Interviewer: The target is a putative cellobiose-specific IIA component of a phosphotransferase system from Bacillota, and the binder is a nanobody of 122 residues.

Target sequence: MDEKTVEQSMQLILHSGTGRSAVIEAIQVLAQDHDIEKARKSIEAAGQEIGKAHDIQTAMMSAECDGQPVEKSILLIHAQDHFMTSLAVRDMAKLMVDLYEDLKKG

Starting nanobody: QVQLVESGGALVQPGGSLRLSCAASGFTYSISYMRWYRQAPGKEREWVAGILLASGSTSYEDSVEGRFTISRDDARNTVYLQMNSLKPEDTAVYYCTKFFEDPETYVVNDYWGQGTQVTVSS

What is the site like?

Designer: It is mostly helical, combining a stretch near the target's N-terminus with L75, H78 and H82, and it mixes hydrophobic and polar side chains. Numbering is sequential along each chain and follows no antibody scheme. All structures and outcomes here are computed, with none measured in an experiment.

Interviewer: The first round edits the nanobody with Y33L and E101K. What happens?

Designer: The starting design has no reliable placement on the target, so neither Y33 in CDR1 nor E101 in CDR3 has known partners. The variant scores below it. With a smaller side chain at 33 and a reversed charge at 101, the placement stays uncertain, and no contacts explain the drop.

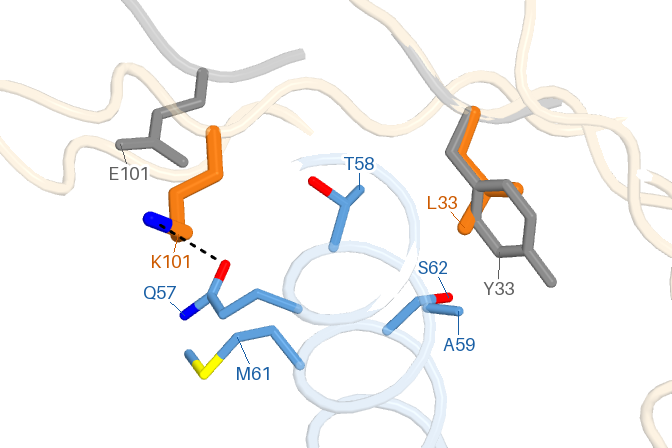
Y33L and E101K near target Q57, M61 and S62, with the old binder laid onto the new pose, old side chains gray, new ones orange and target residues blue. The close-ups each come from a single predicted structure, whose polar contacts are dashed; the discussion ignores those that don't recur across predictions.

Interviewer: Back on the starting design, what about F99I with E101T?

Designer: Both are CDR3 positions without assignable contacts. This version is less likely to bind, by the model. Its shorter, branched side chains bring no settled pose, so the cause is unclear.

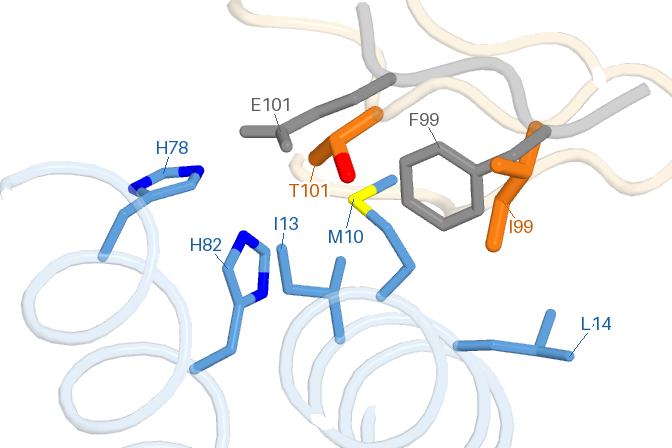
F99I and E101T with target M10, I13, L14, H78 and H82.

Interviewer: And F99I paired with D110Y?

Designer: D110, also in CDR3, likewise has no defined partner. The pair is inferior by the score, again without a trustworthy structure to say why. The starting design remains the current lead.

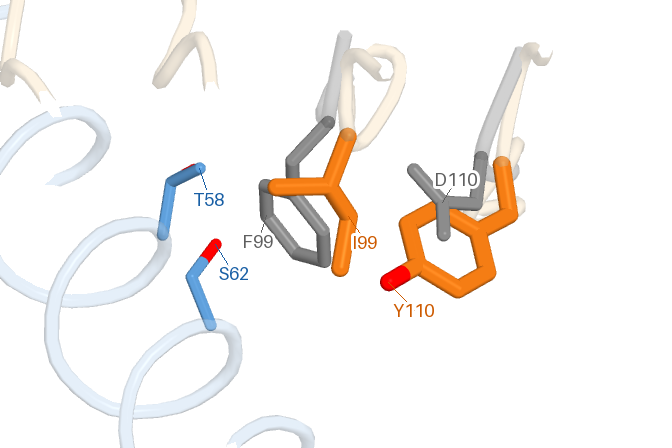
F99I and D110Y near target T58 and S62, with the old binder laid onto the new pose.

Interviewer: How about F99I with D110E?

Designer: From the same unplaced start, this swaps a ring for a branched chain and lengthens an acid by one carbon. It scores far above the start and becomes the current lead. A definite pose appears, with binder I99 against target M10 and L14, and binder E110 against L14 too. Isoleucine probably fits that hydrophobic patch, while glutamate may reach it with its carbon stem. Glutamate beats the previous round's tyrosine, but neither edit is tested alone against the start.

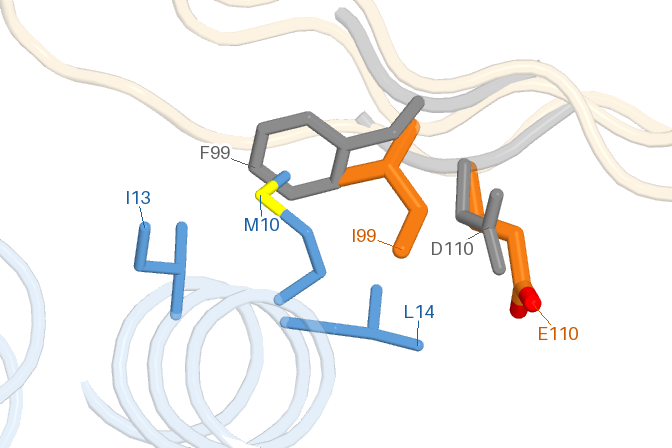
F99I and D110E with target M10, I13 and L14.

Interviewer: From there, what do Y33R and S59V do?

Designer: Binder Y33 lies against target V6, E7 and M10 and hydrogen-bonds to E7, while S59 in CDR2 touches target E3. By the model, the variant is far less likely to bind. Its pose becomes uncertain. Arginine could in principle pair with E7, but may be a poor substitute for a ring on V6 and M10. The valine could also contribute.

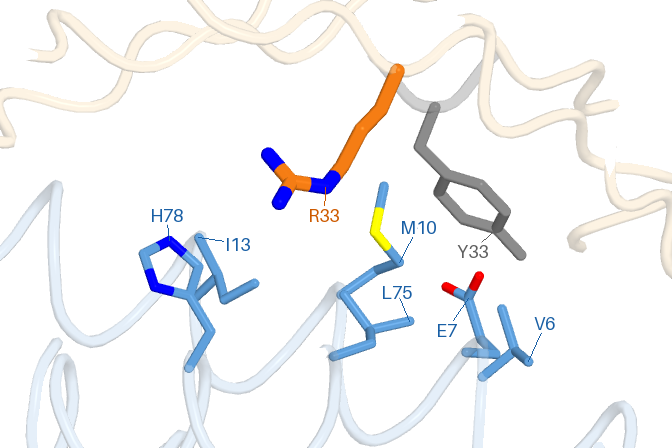
Y33R with target V6, E7, M10 and nearby residues.

Interviewer: What comes of I31V with V108M?

Designer: Binder I31 contacts target M10 and H78, and binder V108 sits on target I13, L14 and G17. The result falls far below the current lead in score, and no dependable pose remains. Glycine leaves a shallow space on the helix that may suit valine better than a long methionine, and shortening residue 31 may cost packing as well.

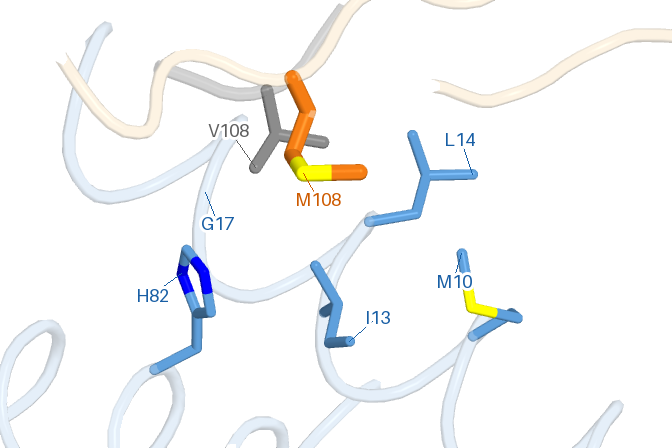
V108M with target M10, I13, L14, G17 and H82.

Interviewer: And T58K with E101N?

Designer: Binder T58 only grazes target E3, whereas E101 hydrogen-bonds to target H78 and H82 and rests against H78. This design is far inferior by the score and cannot be placed reliably. Asparagine is shorter and uncharged, so it plausibly serves the histidines less well, though the lysine's effect cannot be separated out.

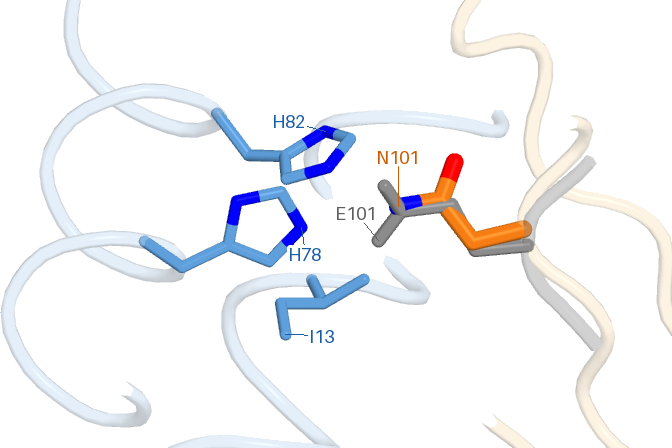
E101N with target I13, H78 and H82.

Interviewer: What about I31L and S57T?

Designer: Binder I31 touches target M10 and H78, and S57 has no lasting contact. The variant scores above the current lead and replaces it. L31 keeps M10 and meets target L75 in place of H78, while T57 brushes target M1, E3 and V6. Leucine branches farther from the backbone, which may suit the hydrophobic surface of M10 and L75, but either edit could supply the gain.

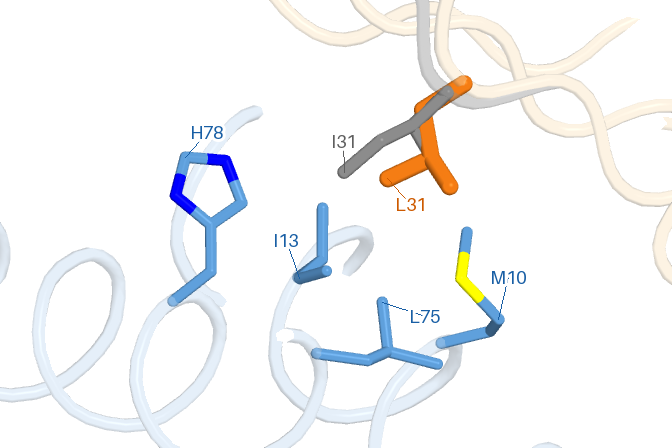
I31L with target M10, I13, L75 and H78.

Interviewer: How does the round with E101S and E110W go?

Designer: Binder E101 engages target H78 and H82, and E110 leans on target L14. Replacing both makes binding far less likely, by the model, and leaves the pose unresolved. Serine is probably too short to span the histidines, and tryptophan may be too bulky beside L14.

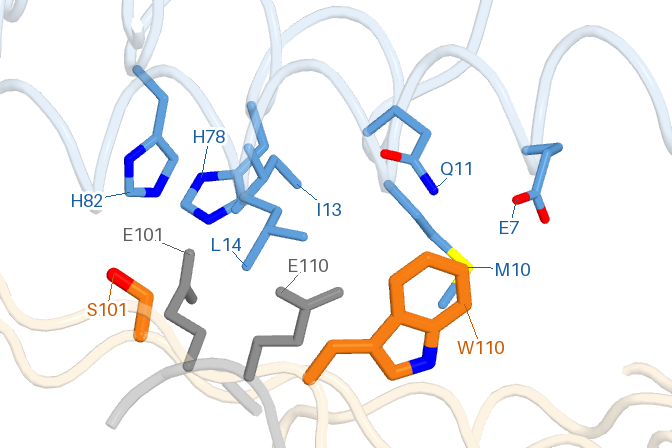
E101S and E110W with target residues including Q11, L14, H78 and H82.

Interviewer: What if L31I and I99F restore two starting residues?

Designer: Binder L31 contacts target M10 and L75, and I99 contacts M10 and L14. The reversal scores far below the current lead, and the placement becomes doubtful. So T57 and E110, both still present, do not secure the pose by themselves. Since all the swapped residues are hydrophobic, shape around M10 seems to matter.

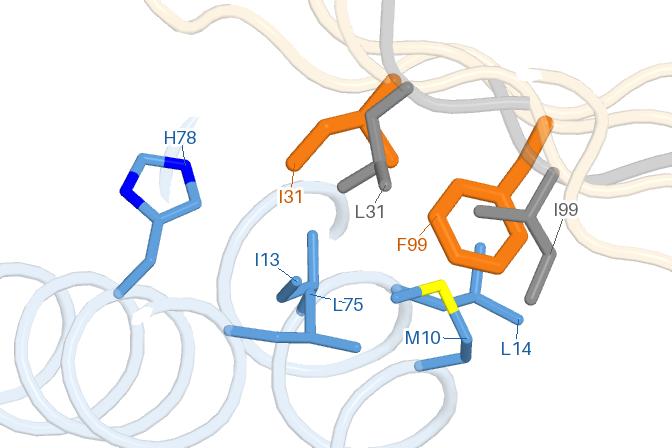
L31I and I99F with target M10, I13, L14, L75 and H78.

Interviewer: And S59M with Y106I?

Designer: Binder S59 touches target E3, and Y106 lies against target H78. By the score, the pair is far inferior, with no clear pose. Losing an aromatic neighbor for the histidine could be responsible, as could putting a hydrophobic methionine by the target's charged N-terminal segment.

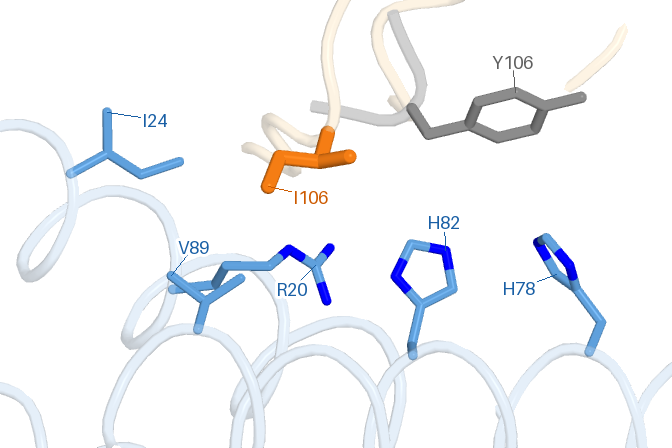
Y106I with target R20, I24, H78, H82 and V89.

Interviewer: What do Y33K and E101S give?

Designer: They remove the binder's ring on target V6, E7 and M10 and its acid at H78 and H82. The model makes this variant far less likely to bind, and its position is undetermined. Weakening two separate parts of the interface at once is a likely reason. As with arginine, a positive charge near E7 brings no evident rescue.

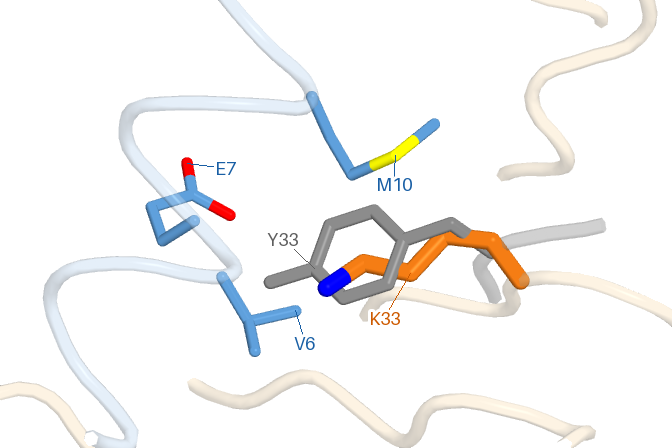
Y33K with target V6, E7 and M10, the variant laid onto the earlier design's pose.

Interviewer: How about S30G and S59E?

Designer: Binder S30 has no consistent partner, and S59 touches target E3. This design is far superior by the score and becomes the current lead. E59 lies against target K4 and V6 and hydrogen-bonds to the backbone of T5, V6 and E7. The binder's framework W47 also gains contact with K4.

Those backbone groups begin a helix, where amide hydrogens lack their usual partners and a negative charge is favorable, so the glutamate probably caps that end. G30 makes no steady contact, although an effect on loop shape cannot be excluded.

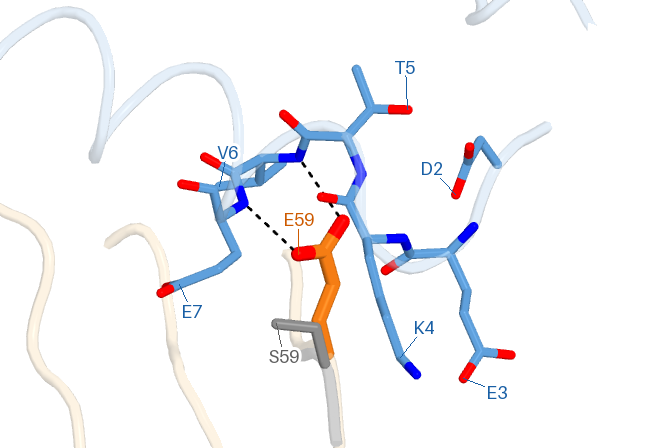
S59E with target D2, E3, K4, T5, V6 and E7.

Interviewer: What happens with Y106F and E110D?

Designer: Binder Y106 rests on target H78, and E110 on target L14. The variant scores about level with the current lead, which stays in place. F106 and D110 keep those same contacts, suggesting that neither the tyrosine hydroxyl nor the longer acid is essential in this background.

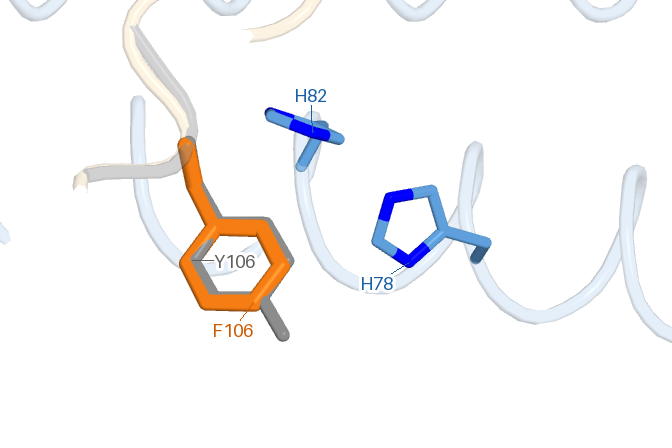
Y106F with target H78 and H82.

Interviewer: And I99F with E110D?

Designer: Binder I99 covers target M10 and L14, with E110 also on L14. This combination scores below the current lead. D110 keeps its contact and F99 adds target I13, but binder V108 loses I13. Because E110D is tolerated in the previous round, suspicion falls on the ring, which may crowd its neighbor. A contact gained by one residue can come at another's expense.

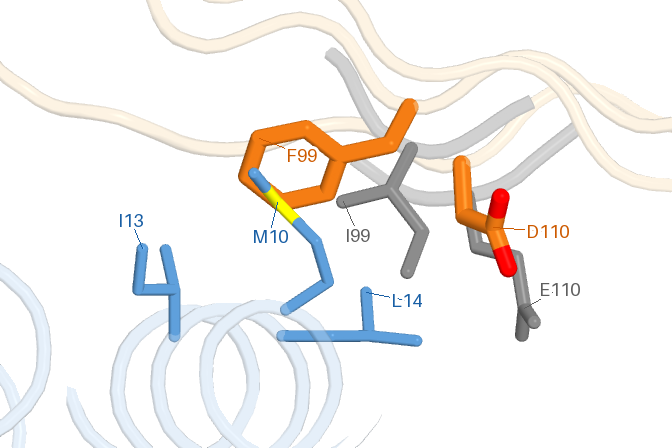
I99F and E110D with target M10, I13 and L14.

Interviewer: What about Y33T with R35L?

Designer: Binder Y33 covers target V6, E7 and M10, while R35 only skims target E7 and Q11. Binding is far less likely, by the model. T33 retains just M10, L35 has no stable contact, and the hydrogen bonds to E7 from both residue 33 and binder W47 disappear. Threonine seems too small to do the tyrosine's job, though losing the arginine may matter too.

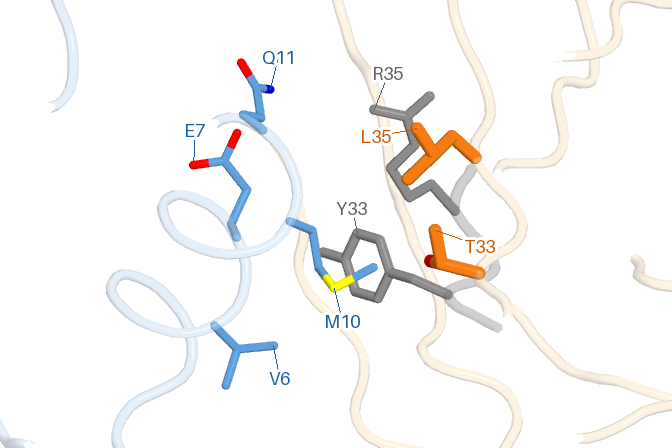
Y33T and R35L with target V6, E7, M10 and Q11.

Interviewer: How do E101N and N109L fare?

Designer: Binder E101 bonds to both target histidines, and N109 lightly touches target L14. The pair scores far below the current lead. N101 still hydrogen-bonds to H78 and H82 but no longer packs against H78, and L109 has no steady partner. Hydrogen bonds alone may therefore be insufficient, with glutamate's reach or charge also counting. The leucine could share the blame.

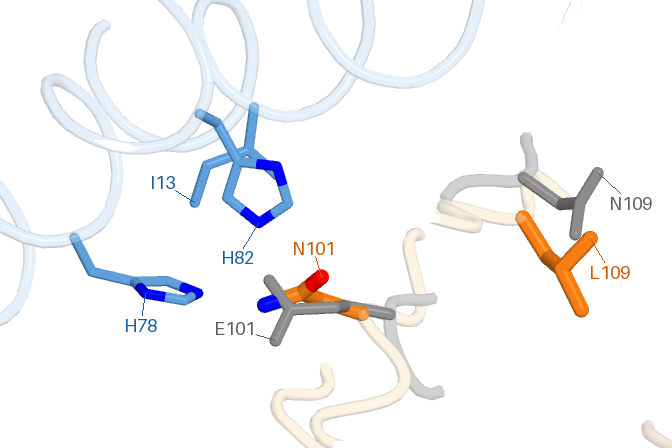
E101N and N109L with target I13, H78 and H82.

Interviewer: And Y33A with E101Y?

Designer: Beforehand, binder Y33 sits on target V6, E7 and M10, and E101 on H78 and H82. The variant proves far inferior by the score. The pose shifts, with Y101 lying against target I13 and both histidines and bonding to the latter, while A33 just grazes target L14. Binder L31 gains target I13 and L14, and binder R35 forms a salt bridge with target E49, but W47 loses K4 and E7. The new contacts apparently cannot repay the lost hold on the start of the helix.

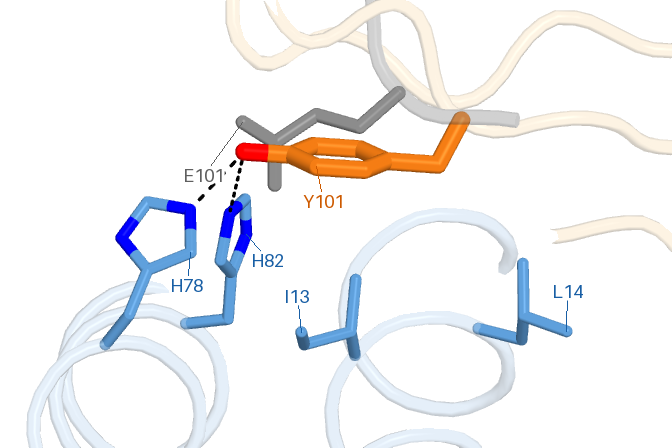
E101Y with target I13, L14, H78 and H82.

Interviewer: What do E59T and V108S do?

Designer: Binder E59 bonds to the target backbone at T5, V6 and E7, and V108 covers target I13, L14 and G17. By the model, this design is far less likely to bind. T59 touches target E3 and V6 without those bonds, and S108 trades its packing for a hydrogen bond to the I13 backbone. Binder W47 loses its K4 contact and E7 bond, and binder D62 loses its salt bridge to K4. Both the missing cap and the reduced hydrophobic cover plausibly contribute.

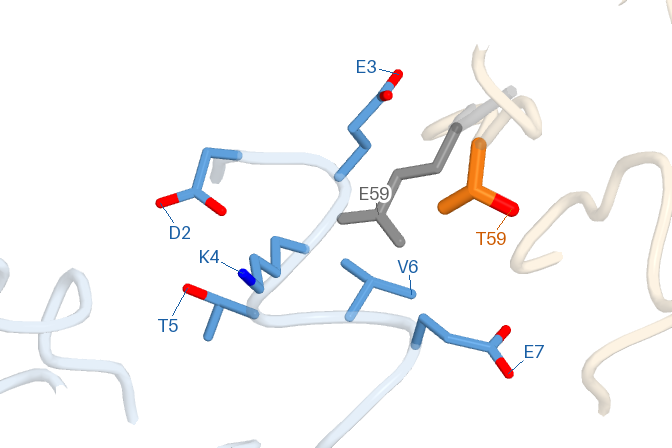
E59T with target D2, E3, K4, T5, V6 and E7.

Interviewer: Which design comes out best overall?

Designer: The one carrying S30G, I31L, S57T, S59E, F99I and D110E. It scores far above the start and has a confidently predicted interface.

Its sequence: QVQLVESGGALVQPGGSLRLSCAASGFTYGLSYMRWYRQAPGKEREWVAGILLASGTTEYEDSVEGRFTISRDDARNTVYLQMNSLKPEDTAVYYCTKIFEDPETYVVNEYWGQGTQVTVSS

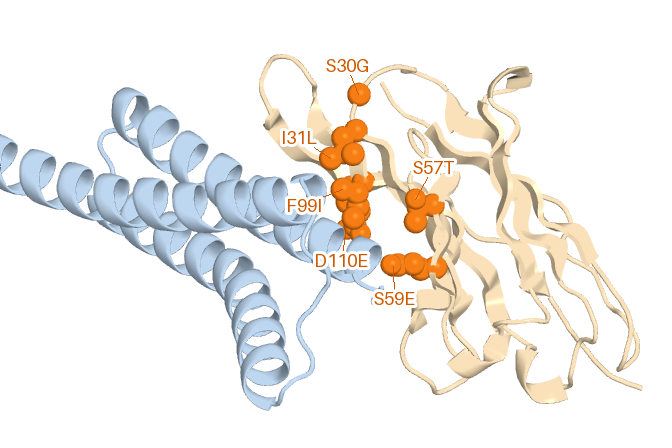
The whole final complex, with the target pale blue, the binder pale orange and side chains that differ from the start as orange spheres.

Interviewer: So what does this target want from a binder?

Designer: The predictions favor a hydrophobic center with polar anchors on either side. In the center, aliphatic binder residues cover the target helix: L31 on M10, I99 on M10 and L14, and a compact V108 on I13, L14 and G17.

At the start of that helix, they favor glutamate at binder position 59 to meet the exposed backbone, and tyrosine at 33 to cover V6 and M10 while bonding to E7. Unedited binder residues add support, with W47 on target K4 and E7, D62 paired with K4, L52 on V6 and Y37 bonded to Q11. At target H78 and H82, they favor glutamate at 101, with tyrosine or phenylalanine at 106. Either acid appears acceptable at 110 in the finished interface.

They disfavor small or positively charged residues at 33, replacing the glutamates at 59 and 101, aromatic bulk at 99 or 110, and a longer or polar side chain at 108. Because the edits come in pairs, these preferences for single positions remain inferences.